# Fitting an antibody Fv to a response regulator receiver

The landmark of this site is a phenylalanine in a target loop, flanked by an asparagine and an aspartate, just ahead of a helix. The target is a response regulator receiver from Methanosarcinaceae, and the binder is an antibody Fv. All structures and binding effects here are model predictions, not experimental results.

Target sequence: MPEILIVEDNLLNLVIEADLLKSCGYDPKKAKNGFEALEVLSKVKVDLVLMDMELPKMHGLELLQRIKCNPETQGIRVVAVTGHCDPESEQEFLKAGCHAVLSKPINFDLFGAQVKEFLTATNSPG

Starting Fv: VH: QVQLVQSGAEVKKPGASVKVSCKAFGYTSTNYVTHWVRQAPGQGLEWVGWIELSDGETRYAQKFQGRVTMTRDTSISTAYMELSRLRSDDTAVYYCARDNLFVPGRDISWGQGTMVTVSS VL: DIQMTQSPSSVSASVGDRVTIACQASQYISTNLNWYQQRPGKAPQLLIYAASQLKSGVPSRFSGSGSGTDFTLTINSLQPEDFATYYCQQSLFSPYTFGGGTKLEIK

The two are predicted to dock like this:
């Protein structure tokens, strides 16, 4: 079973995302900030990170850089979850190393299909 | 720059079925959802359902459950909507709309619509 | 199902006017709301997604605001091409219901 890490500081969003993933048969790990995320990544081999780009204490781009600069974690797919999903912001996140960008607010019907696509894709989106 | 072209107008009798096609041009990825939306003459927009193109998963509005079937053929970039046991109040223009799976709404493209007339 | 209530159902206005259209959801939808413009005989066209995000190429005289259950589309300085019908749509979960529409007519 794929290991998914959700990095989200908003408790309601975190619960919604986790519950939606559980309904799809996953058992996600959870982190409320970048430092918690790095601690999980040091202990668990993760296949996918769903990363809120607006995190307290450590900005999402900084967390992404730390993940991509570490040989032990640089291969992990990171998806940016953001309310800033205009085409320019999307390009910024993709250039920084995100596999994809997922818009906030979360759509309850699409989330399972979105995550399945992130886990099963054989190449980076565009 | 995605262009959606729908099949031509149809005239049907009550009790018949109709199958509308929606072909996408200028697109090769399957990271999209196709919505079907209808509009009766002089009325507002009504969501019928969607199909997720990569795996064919569907969602239908309860009003159409049991009468609508949505399918796709990814090899020709075409989505289909079939509506059975037609009634006169199914008379409407049926639109397809293709939307980005990851950033819903932003890049939505609409077909030109297909008029379906149900009359005895 | 989430019900979307638009008001007014029609507005009569002149070129240069400011028009405001309201949309109310029957339950909390955060910013999962789209606004569409539809000209007679044409497919709907997206104006705004995520309540306030202007689609690329849409004139800046259009704006959207709101969160939760109450949303507003504002058109500043109406142009002749703006006379059309406008729809809101919630995008939280299926069925992705539309408001009843607001017809904007030339006075």
């Amino acid at each position: 079973m794929p290991e998914i890490l959700i990095v989200e500081d908003n408790l309601l969003n975190l619960v919604i995302e986790a519950d939606l993933l559980k309904s799809c048969g996953y058992d996600p790990k959870k982190a409320k900030n970048g430092f918690e995320a790095l601690e999980v990544l040091s202990k668990v081999k993760v296949d996918l990170v769903l990363m809120d780009m607006e995190l307290p204490k450590m900005h999402g781009l900084e967390l992404l850089q730390r993940i991509k600069c570490n040989p032990e974690t640089q291969g992990i797919r990171v998806v940016a979850v953001t309310g800033h999903c205009d085409p320019e912001s999307e390009q910024e996140f993709l250039k920084a190393g995100c596999h994809a960008v997922l818009s906030k607010p979360i759509n309850f019907d699409l989330f399972g299909a979105q995550v399945k696509e992130f886990l099963t894709a054989t190449n980076s989106p565009g | 720059q995605v262009q959606l072209v729908q099949s031509g107008a149809e005239v049907k009798k009550p009790g018949a079925s109709v199958k509308v096609s929606c072909k996408a041009f200028g697109y090769t990825s399957t990271n999209y959802v196709t919505h079907w939306v209808r509009q009766a003459p002089g009325q507002g927009l009504e969501w019928v359902g969607w199909i997720e193109l990569s795996d064919g998963e569907t969602r239908y509005a309860q009003k159409f459950q049991g009468r609508v079937t949505m399918t796709r053929d990814t090899s020709i970039s075409t989505a289909y909507m079939e509506l059975s046991r037609l009634r006169s109040d199914d008379t409407a223009v049926y639109y397809c709309a293709r939307d980005n799976l990851f950033v819903p709404g932003r890049d939505i493209s609409w077909g030109q619509g297909t008029m379906v007339t149900v009359s005895s | 199902d989430i019900q979307m209530t638009q008001s007014p159902s029609s507005v009569s206005a002149s070129v240069g006017d400011r028009v405001t259209i309201a949309c109310q959801a029957s339950q909390y939808i955060s910013t999962n709301l789209n606004w569409y413009q539809q000209r007679p005989g044409k497919a709907p066209q997206l104006l705004i997604y995520a309540a306030s995000q202007l689609k690329s190429g849409v004139p800046s005289r259009f704006s959207g605001s709101g969160s939760g259950t109450d949303f507003t589309l504002t058109i500043n300085s109406l142009q002749p091409e703006d006379f059309a019908t406008y729809y809101c749509q919630q995008s939280l979960f299926s069925p992705y219901t539309f408001g009843g529409g607001t017809k904007l007519e030339i006075k």

Binder residues carry H: for the heavy chain or L: for the light chain, and target residues have no prefix. Numbering is sequential along each chain rather than following an antibody scheme.

In the starting model, CDR-L3 lies along the target loop that holds N107, F108 and D109, with CDR-L1 against P105. CDR-H3 meets the strand at S103 and reaches both the helix bearing Q114, E117 and F118 and the stretch from C85 to E90. CDR-H2 sits by L110 and K116. Each mutant is built on and compared with the baseline, meaning the best design so far.

## The CDR-H2 and CDR-H3 side

H:R106→E in the binder gives a far poorer predicted binder than the baseline. The CDR-H3 arginine forms a salt bridge with E90, rests against P87 and hydrogen-bonds to the backbone of C85. With glutamate, the model cannot place the Fv reliably, so there are no new contacts to read. Glutamate is shorter, cannot donate that hydrogen bond and would bring a negative charge toward E90, all of which plausibly contribute. The arginine stays.

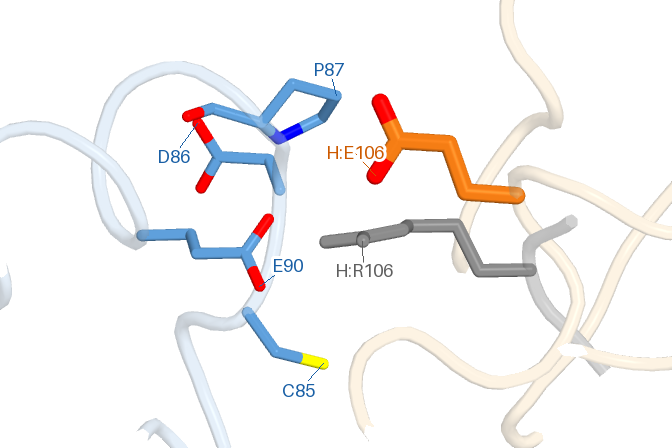
H:R106→E laid onto the earlier design's pose near C85, D86, P87 and E90, with the old side chain gray, the new one orange and target residues blue. Throughout, dashed lines are the polar contacts of just the one model drawn; the discussion ignores those that don't recur across predictions.

According to the structural model, H:W50→K sharply decreases binding to the target. The tryptophan in CDR-H2 lies against L110, while the lysine mutant has no dependable bound arrangement. A leucine offers nothing to compensate for a partly buried charge, so a flexible, charged chain is probably a poor replacement for a broad ring here. The edit is dropped.

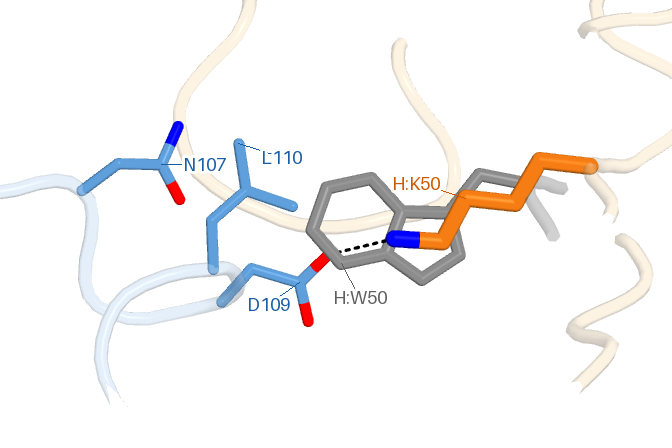
H:W50→K with target residues N107, D109 and L110.

A quick pass on H:D55→S suggests that it helps predicted binding. This CDR-H2 aspartate makes a salt bridge with K116, and the serine has no lasting contact with the target, so the contacts alone do not explain the gain. One possibility is that removing a negative charge suits a surface that also carries D109 and E117, while an exposed salt bridge is often worth little. H:S55 joins the baseline.

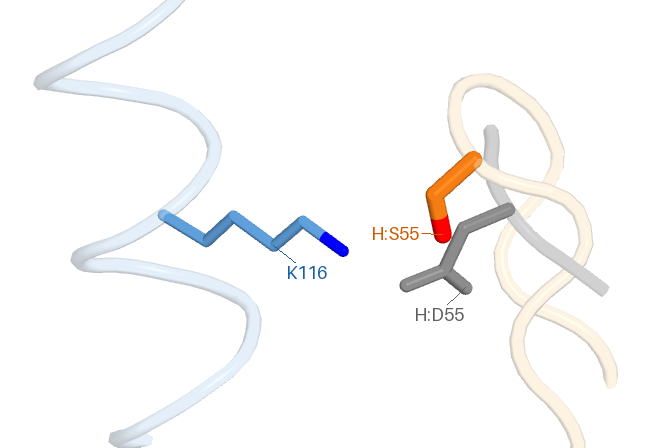
H:D55→S with target residue K116.

With H:S54→K, the modelled hold of the binder on the target is essentially unchanged. In the current baseline, this CDR-H2 serine hydrogen-bonds to E117. Lysine lies along the same glutamate and forms a salt bridge with it. The cost of desolvating and ordering a long side chain may cancel what the charge pair offers. The baseline keeps serine.

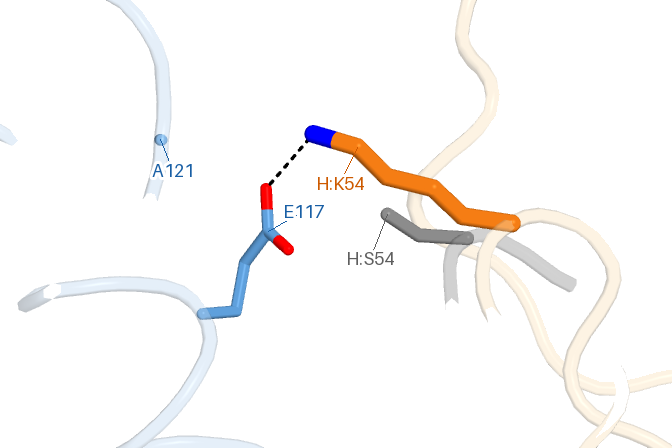
H:S54→K with target residues E117 and A121.

H:F102→T is predicted to make a much poorer binder than the baseline. In CDR-H3, the phenylalanine's main chain hydrogen-bonds to S103, including a backbone-to-backbone bond, while its ring nestles against Q114, E117 and F118. The threonine mutant yields no trustworthy pose. Threonine has the same backbone groups, so the likely problem is the side chain: it is too small to cover that helix surface, and the ring may also hold the loop in register with the strand. Phenylalanine stays.

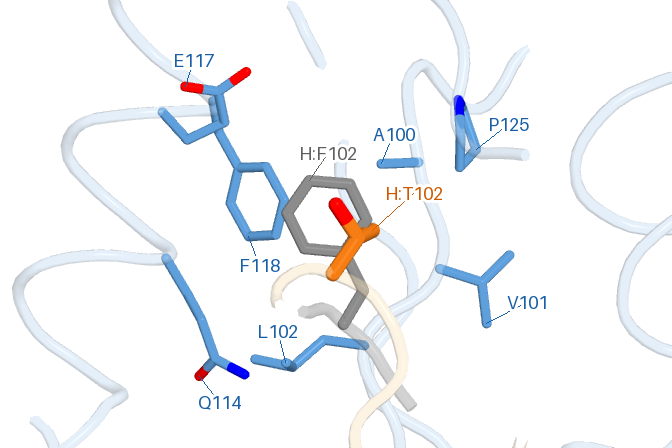
H:F102→T among target residues including V101, L102, Q114, E117 and F118.

According to the model, H:P104→T together with L:Q53→K increases binding. The CDR-H3 proline rests on L110, whereas threonine hydrogen-bonds to S103 through both its backbone and its side chain. Unlike proline, it has an amide NH and a hydroxyl to offer a polar strand. L110 meanwhile picks up a contact from H:V33 in CDR-H1.

In CDR-L2, the glutamine has no steady partner, but lysine reaches the backbone of G83 with a hydrogen bond. Either edit could account for the gain, and this mutant does not separate them. Both are carried forward.

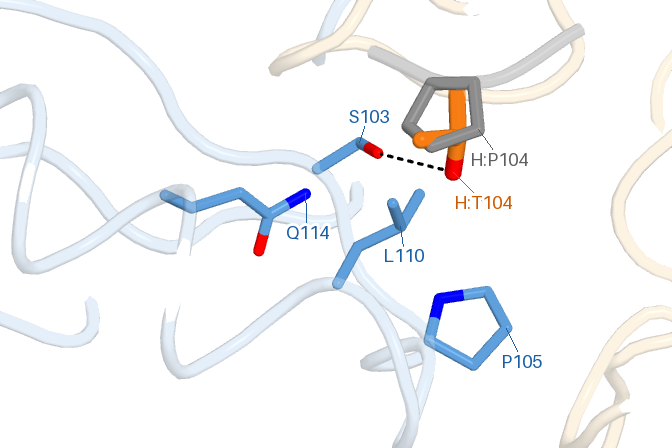
H:P104→T with target residues S103, P105, L110 and Q114.

## The rim and the P105 patch

On a quick pass, H:E57→S with L:T31→N seems to hurt computed binding. The CDR-H2 glutamate only grazes A113, and serine loses even that. In CDR-L1, asparagine sits more fully on P105 than threonine does. Elsewhere, H:V103 comes away from S103 and L:F93 from D109. Those losses suggest a small shift across the interface that outweighs the local gain, though neither edit can be singled out. Neither is kept.

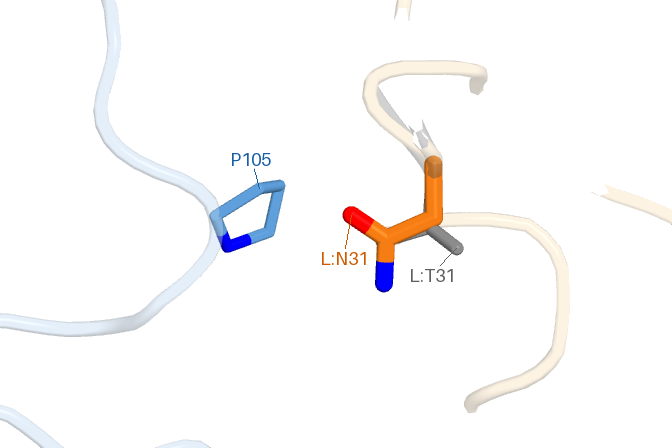
L:T31→N with target residue P105.

With L:K55→R, the predicted hold on the target stays about the same. Neither side chain at this CDR-L2 position makes a persistent target contact, and both are positive, so the interface presumably sees little difference. Lysine remains.

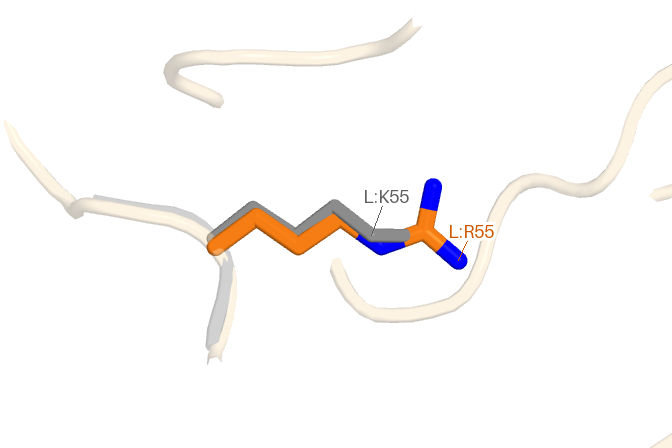
L:K55→R, with no target residue close enough to be drawn.

H:N100→S plus L:N32→T gives what is expected to be a poorer binder than the baseline. H:N100 in CDR-H3 just brushes G126, and serine finds no stable contact. L:N32 in CDR-L1 both touches P105 and hydrogen-bonds to the backbone of I106. Threonine keeps the P105 contact but loses the bond, perhaps because its hydroxyl has less reach than the amide. H:V103 also loses its contact with S103. The missing hydrogen bond is a reasonable suspect, but the edits are only tested together. Both asparagines stay.

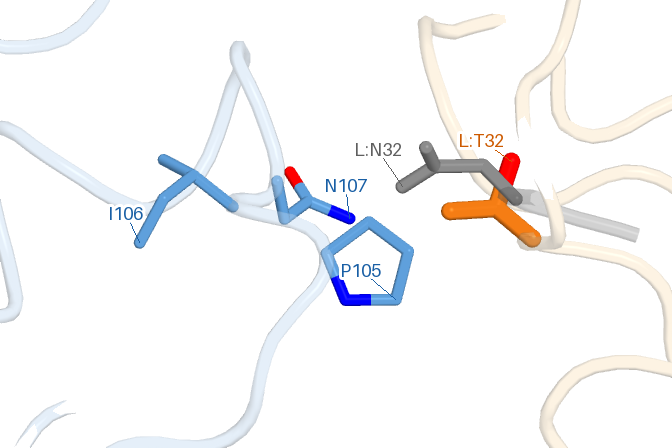
L:N32→T with target residues P105, I106 and N107.

## Around F108 and L110

According to the structural model, L:F93→W leaves binding largely unaffected. The CDR-L3 phenylalanine lies against F108 and D109, while tryptophan touches only F108. The larger ring finds no extra partner, and the D109 contact appears to matter little. The baseline is unchanged.

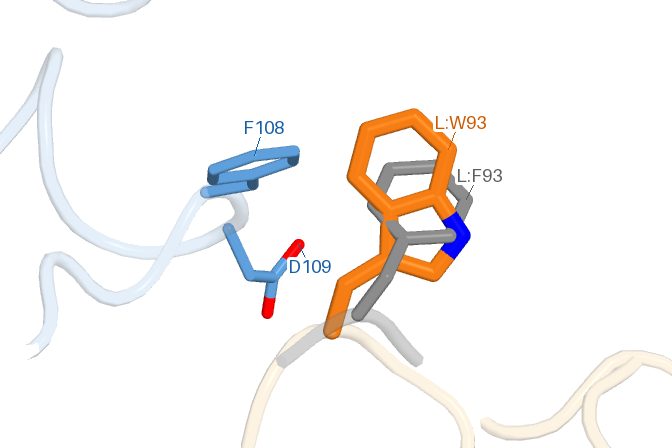
L:F93→W with target residues F108 and D109.

At a quick look, L:F93→M seems binding-neutral in the prediction. Methionine likewise keeps the F108 contact and gives up the one with D109. Since a flexible thioether does about as well as a ring, the position probably supplies general hydrophobic contact rather than specific aromatic stacking. Phenylalanine is retained.

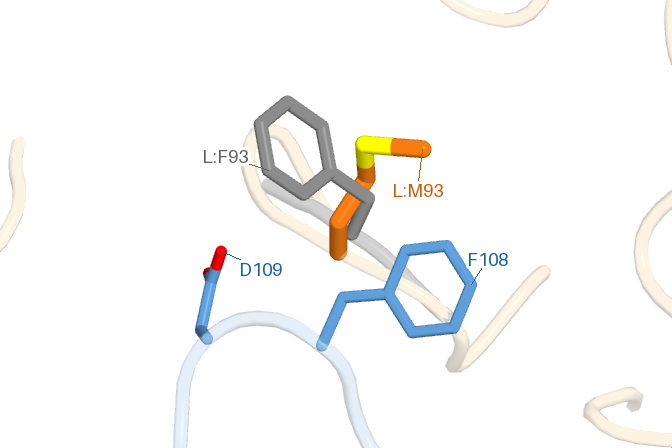
L:F93→M beside target residues F108 and D109.

With H:W50→H and L:L92→M together, the computed hold on the target is about the same. Histidine only skims L110, where tryptophan packs against it. In CDR-L3, methionine reproduces both of leucine's interactions with F108, the packing and the backbone-to-backbone hydrogen bond. Next door, L:F93 loses touch with D109.

Compare this with lysine at H:50. Histidine is flat and mostly neutral, so the lysine result may reflect charge or shape more than the loss of tryptophan's bulk. Compensation by the methionine cannot be excluded, however. Neither edit is carried forward.

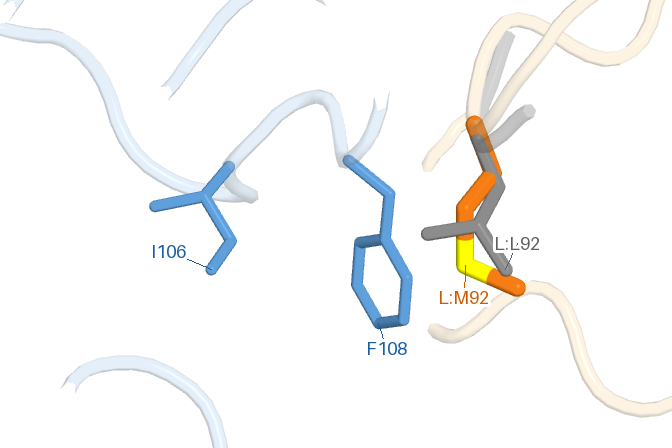
L:L92→M with target residues I106 and F108.

H:E52→I in the binder gives a better predicted binder than the baseline. The CDR-H2 glutamate has no consistent target contact, whereas isoleucine settles against L110, joining H:V33 and H:W50 around that leucine. Added nonpolar contact is the simplest explanation, and removing another negative charge near an acidic surface may help too. H:I52 enters the baseline.

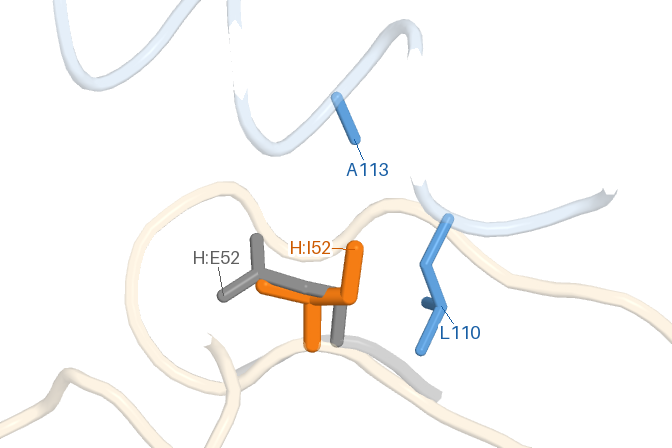
H:E52→I with target residues L110 and A113.

## The CDR1 loops and CDR-L3

In the model, L:T31→I leaves binding about where it is. Threonine at this CDR-L1 position makes only glancing contact with P105, and isoleucine packs against it. The asparagine in the earlier double mutant also makes that contact, and neither mutant improves on its baseline, so closer packing on P105 from here seems to offer little. Threonine stays.

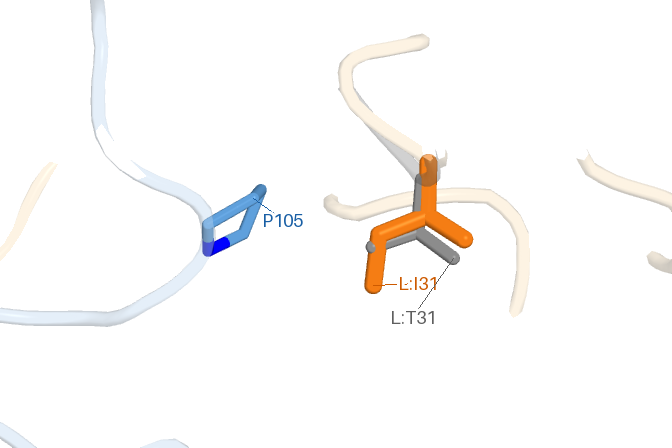
L:T31→I beside target residue P105.

A quick pass on H:T34→V finds it neutral for predicted binding. Neither residue at this CDR-H1 position engages the target steadily. Valine is close to threonine in size and branching, so it probably leaves the loop much as it is. The edit is not kept.

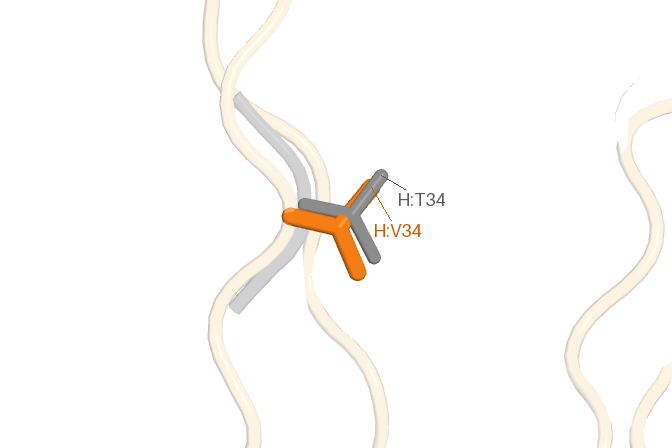
H:T34→V, with no target residue near enough to be shown.

With L:F93→L, the modelled hold on the target hardly moves. In the current baseline the phenylalanine contacts only F108, and leucine does the same. Elsewhere, H:W50 gains a hydrogen bond to D109 and H:V103 gains contact with V101, while L:S94 loses its backbone hydrogen bond to D109. These small changes may offset one another. The baseline stands.

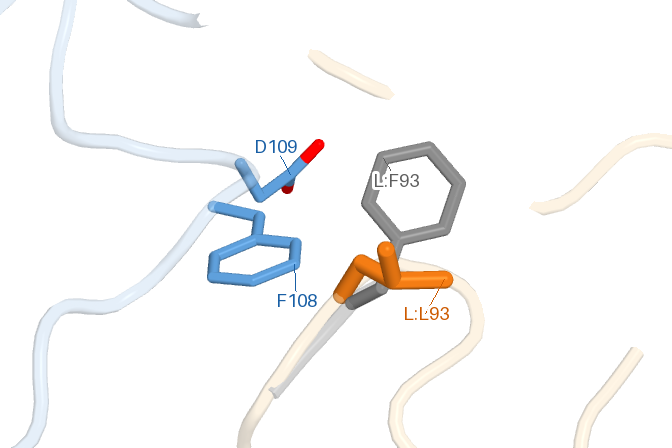
L:F93→L with target residues F108 and D109.

L:F93→I is predicted to be on par with the baseline. Isoleucine rests on F108 just as phenylalanine does. Aromatic, flexible and branched hydrophobic residues all fare alike here, which suggests a contact with little demand for a particular shape. Phenylalanine stays.

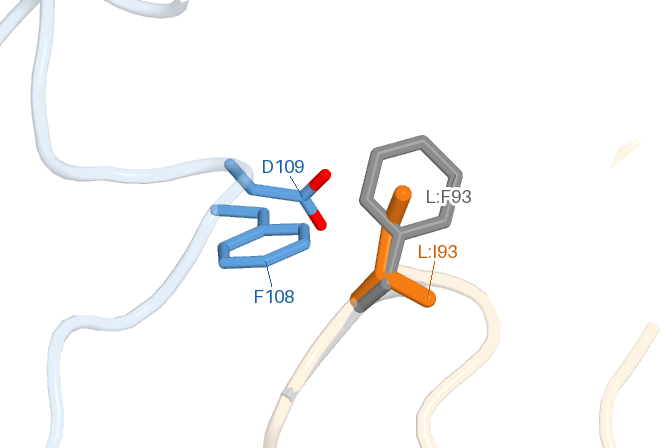
L:F93→I next to target residues F108 and D109.

## The whole interface

The best design overall carries H:E52→I, H:D55→S, H:P104→T and L:Q53→K. It is predicted to be a far better binder than the starting Fv, and its interface is modelled with confidence.

Final Fv: VH: QVQLVQSGAEVKKPGASVKVSCKAFGYTSTNYVTHWVRQAPGQGLEWVGWIILSSGETRYAQKFQGRVTMTRDTSISTAYMELSRLRSDDTAVYYCARDNLFVTGRDISWGQGTMVTVSS VL: DIQMTQSPSSVSASVGDRVTIACQASQYISTNLNWYQQRPGKAPQLLIYAASKLKSGVPSRFSGSGSGTDFTLTINSLQPEDFATYYCQQSLFSPYTFGGGTKLEIK

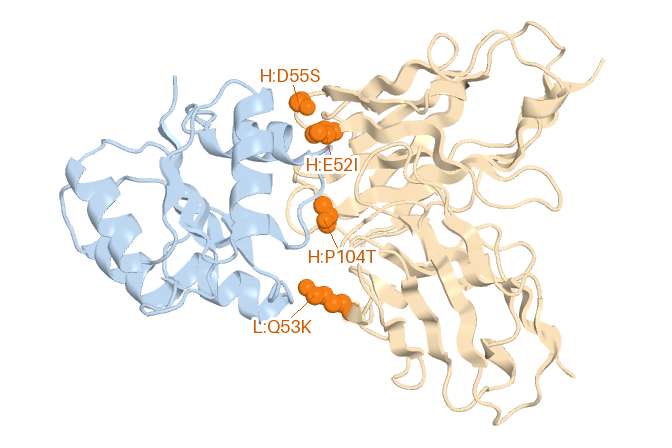
The whole final complex, with the target pale blue, the binder pale orange and the side chains that differ from the start shown as orange spheres.

## What this target wants from a binder

The predictions favor a CDR-H3 with two anchors: a phenylalanine at H:102 against Q114, E117 and F118, and an arginine at H:106 facing C85, P87 and E90. Between them, threonine at H:104 adds hydrogen bonds to S103. It is favored as a pair with lysine at L:53, which reaches the G83 backbone.

Around L110, the model prefers nonpolar company from H:V33, an isoleucine at H:52 and a ring at H:50. It also prefers serine to aspartate at H:55, even at the price of a salt bridge. That does not make every acidic residue in CDR-H2 worth removing, since the double mutant lacking H:E57 fares worse.

On the light chain, the favored design keeps hydrogen bonds from L:N32, L:S91, L:L92, L:S94 and L:Y96 to the loop from I106 to D109, although these are not tested one by one. L:93 accepts every hydrophobic side chain tried against F108.

The predictions argue most strongly against a negative charge at H:106, a small polar residue at H:102 and lysine at H:50. They also disfavor changing H:N100 and L:N32 together to serine and threonine. An added contact is no guarantee of progress: neither a salt bridge from H:54 nor closer packing from L:31 improves predicted binding.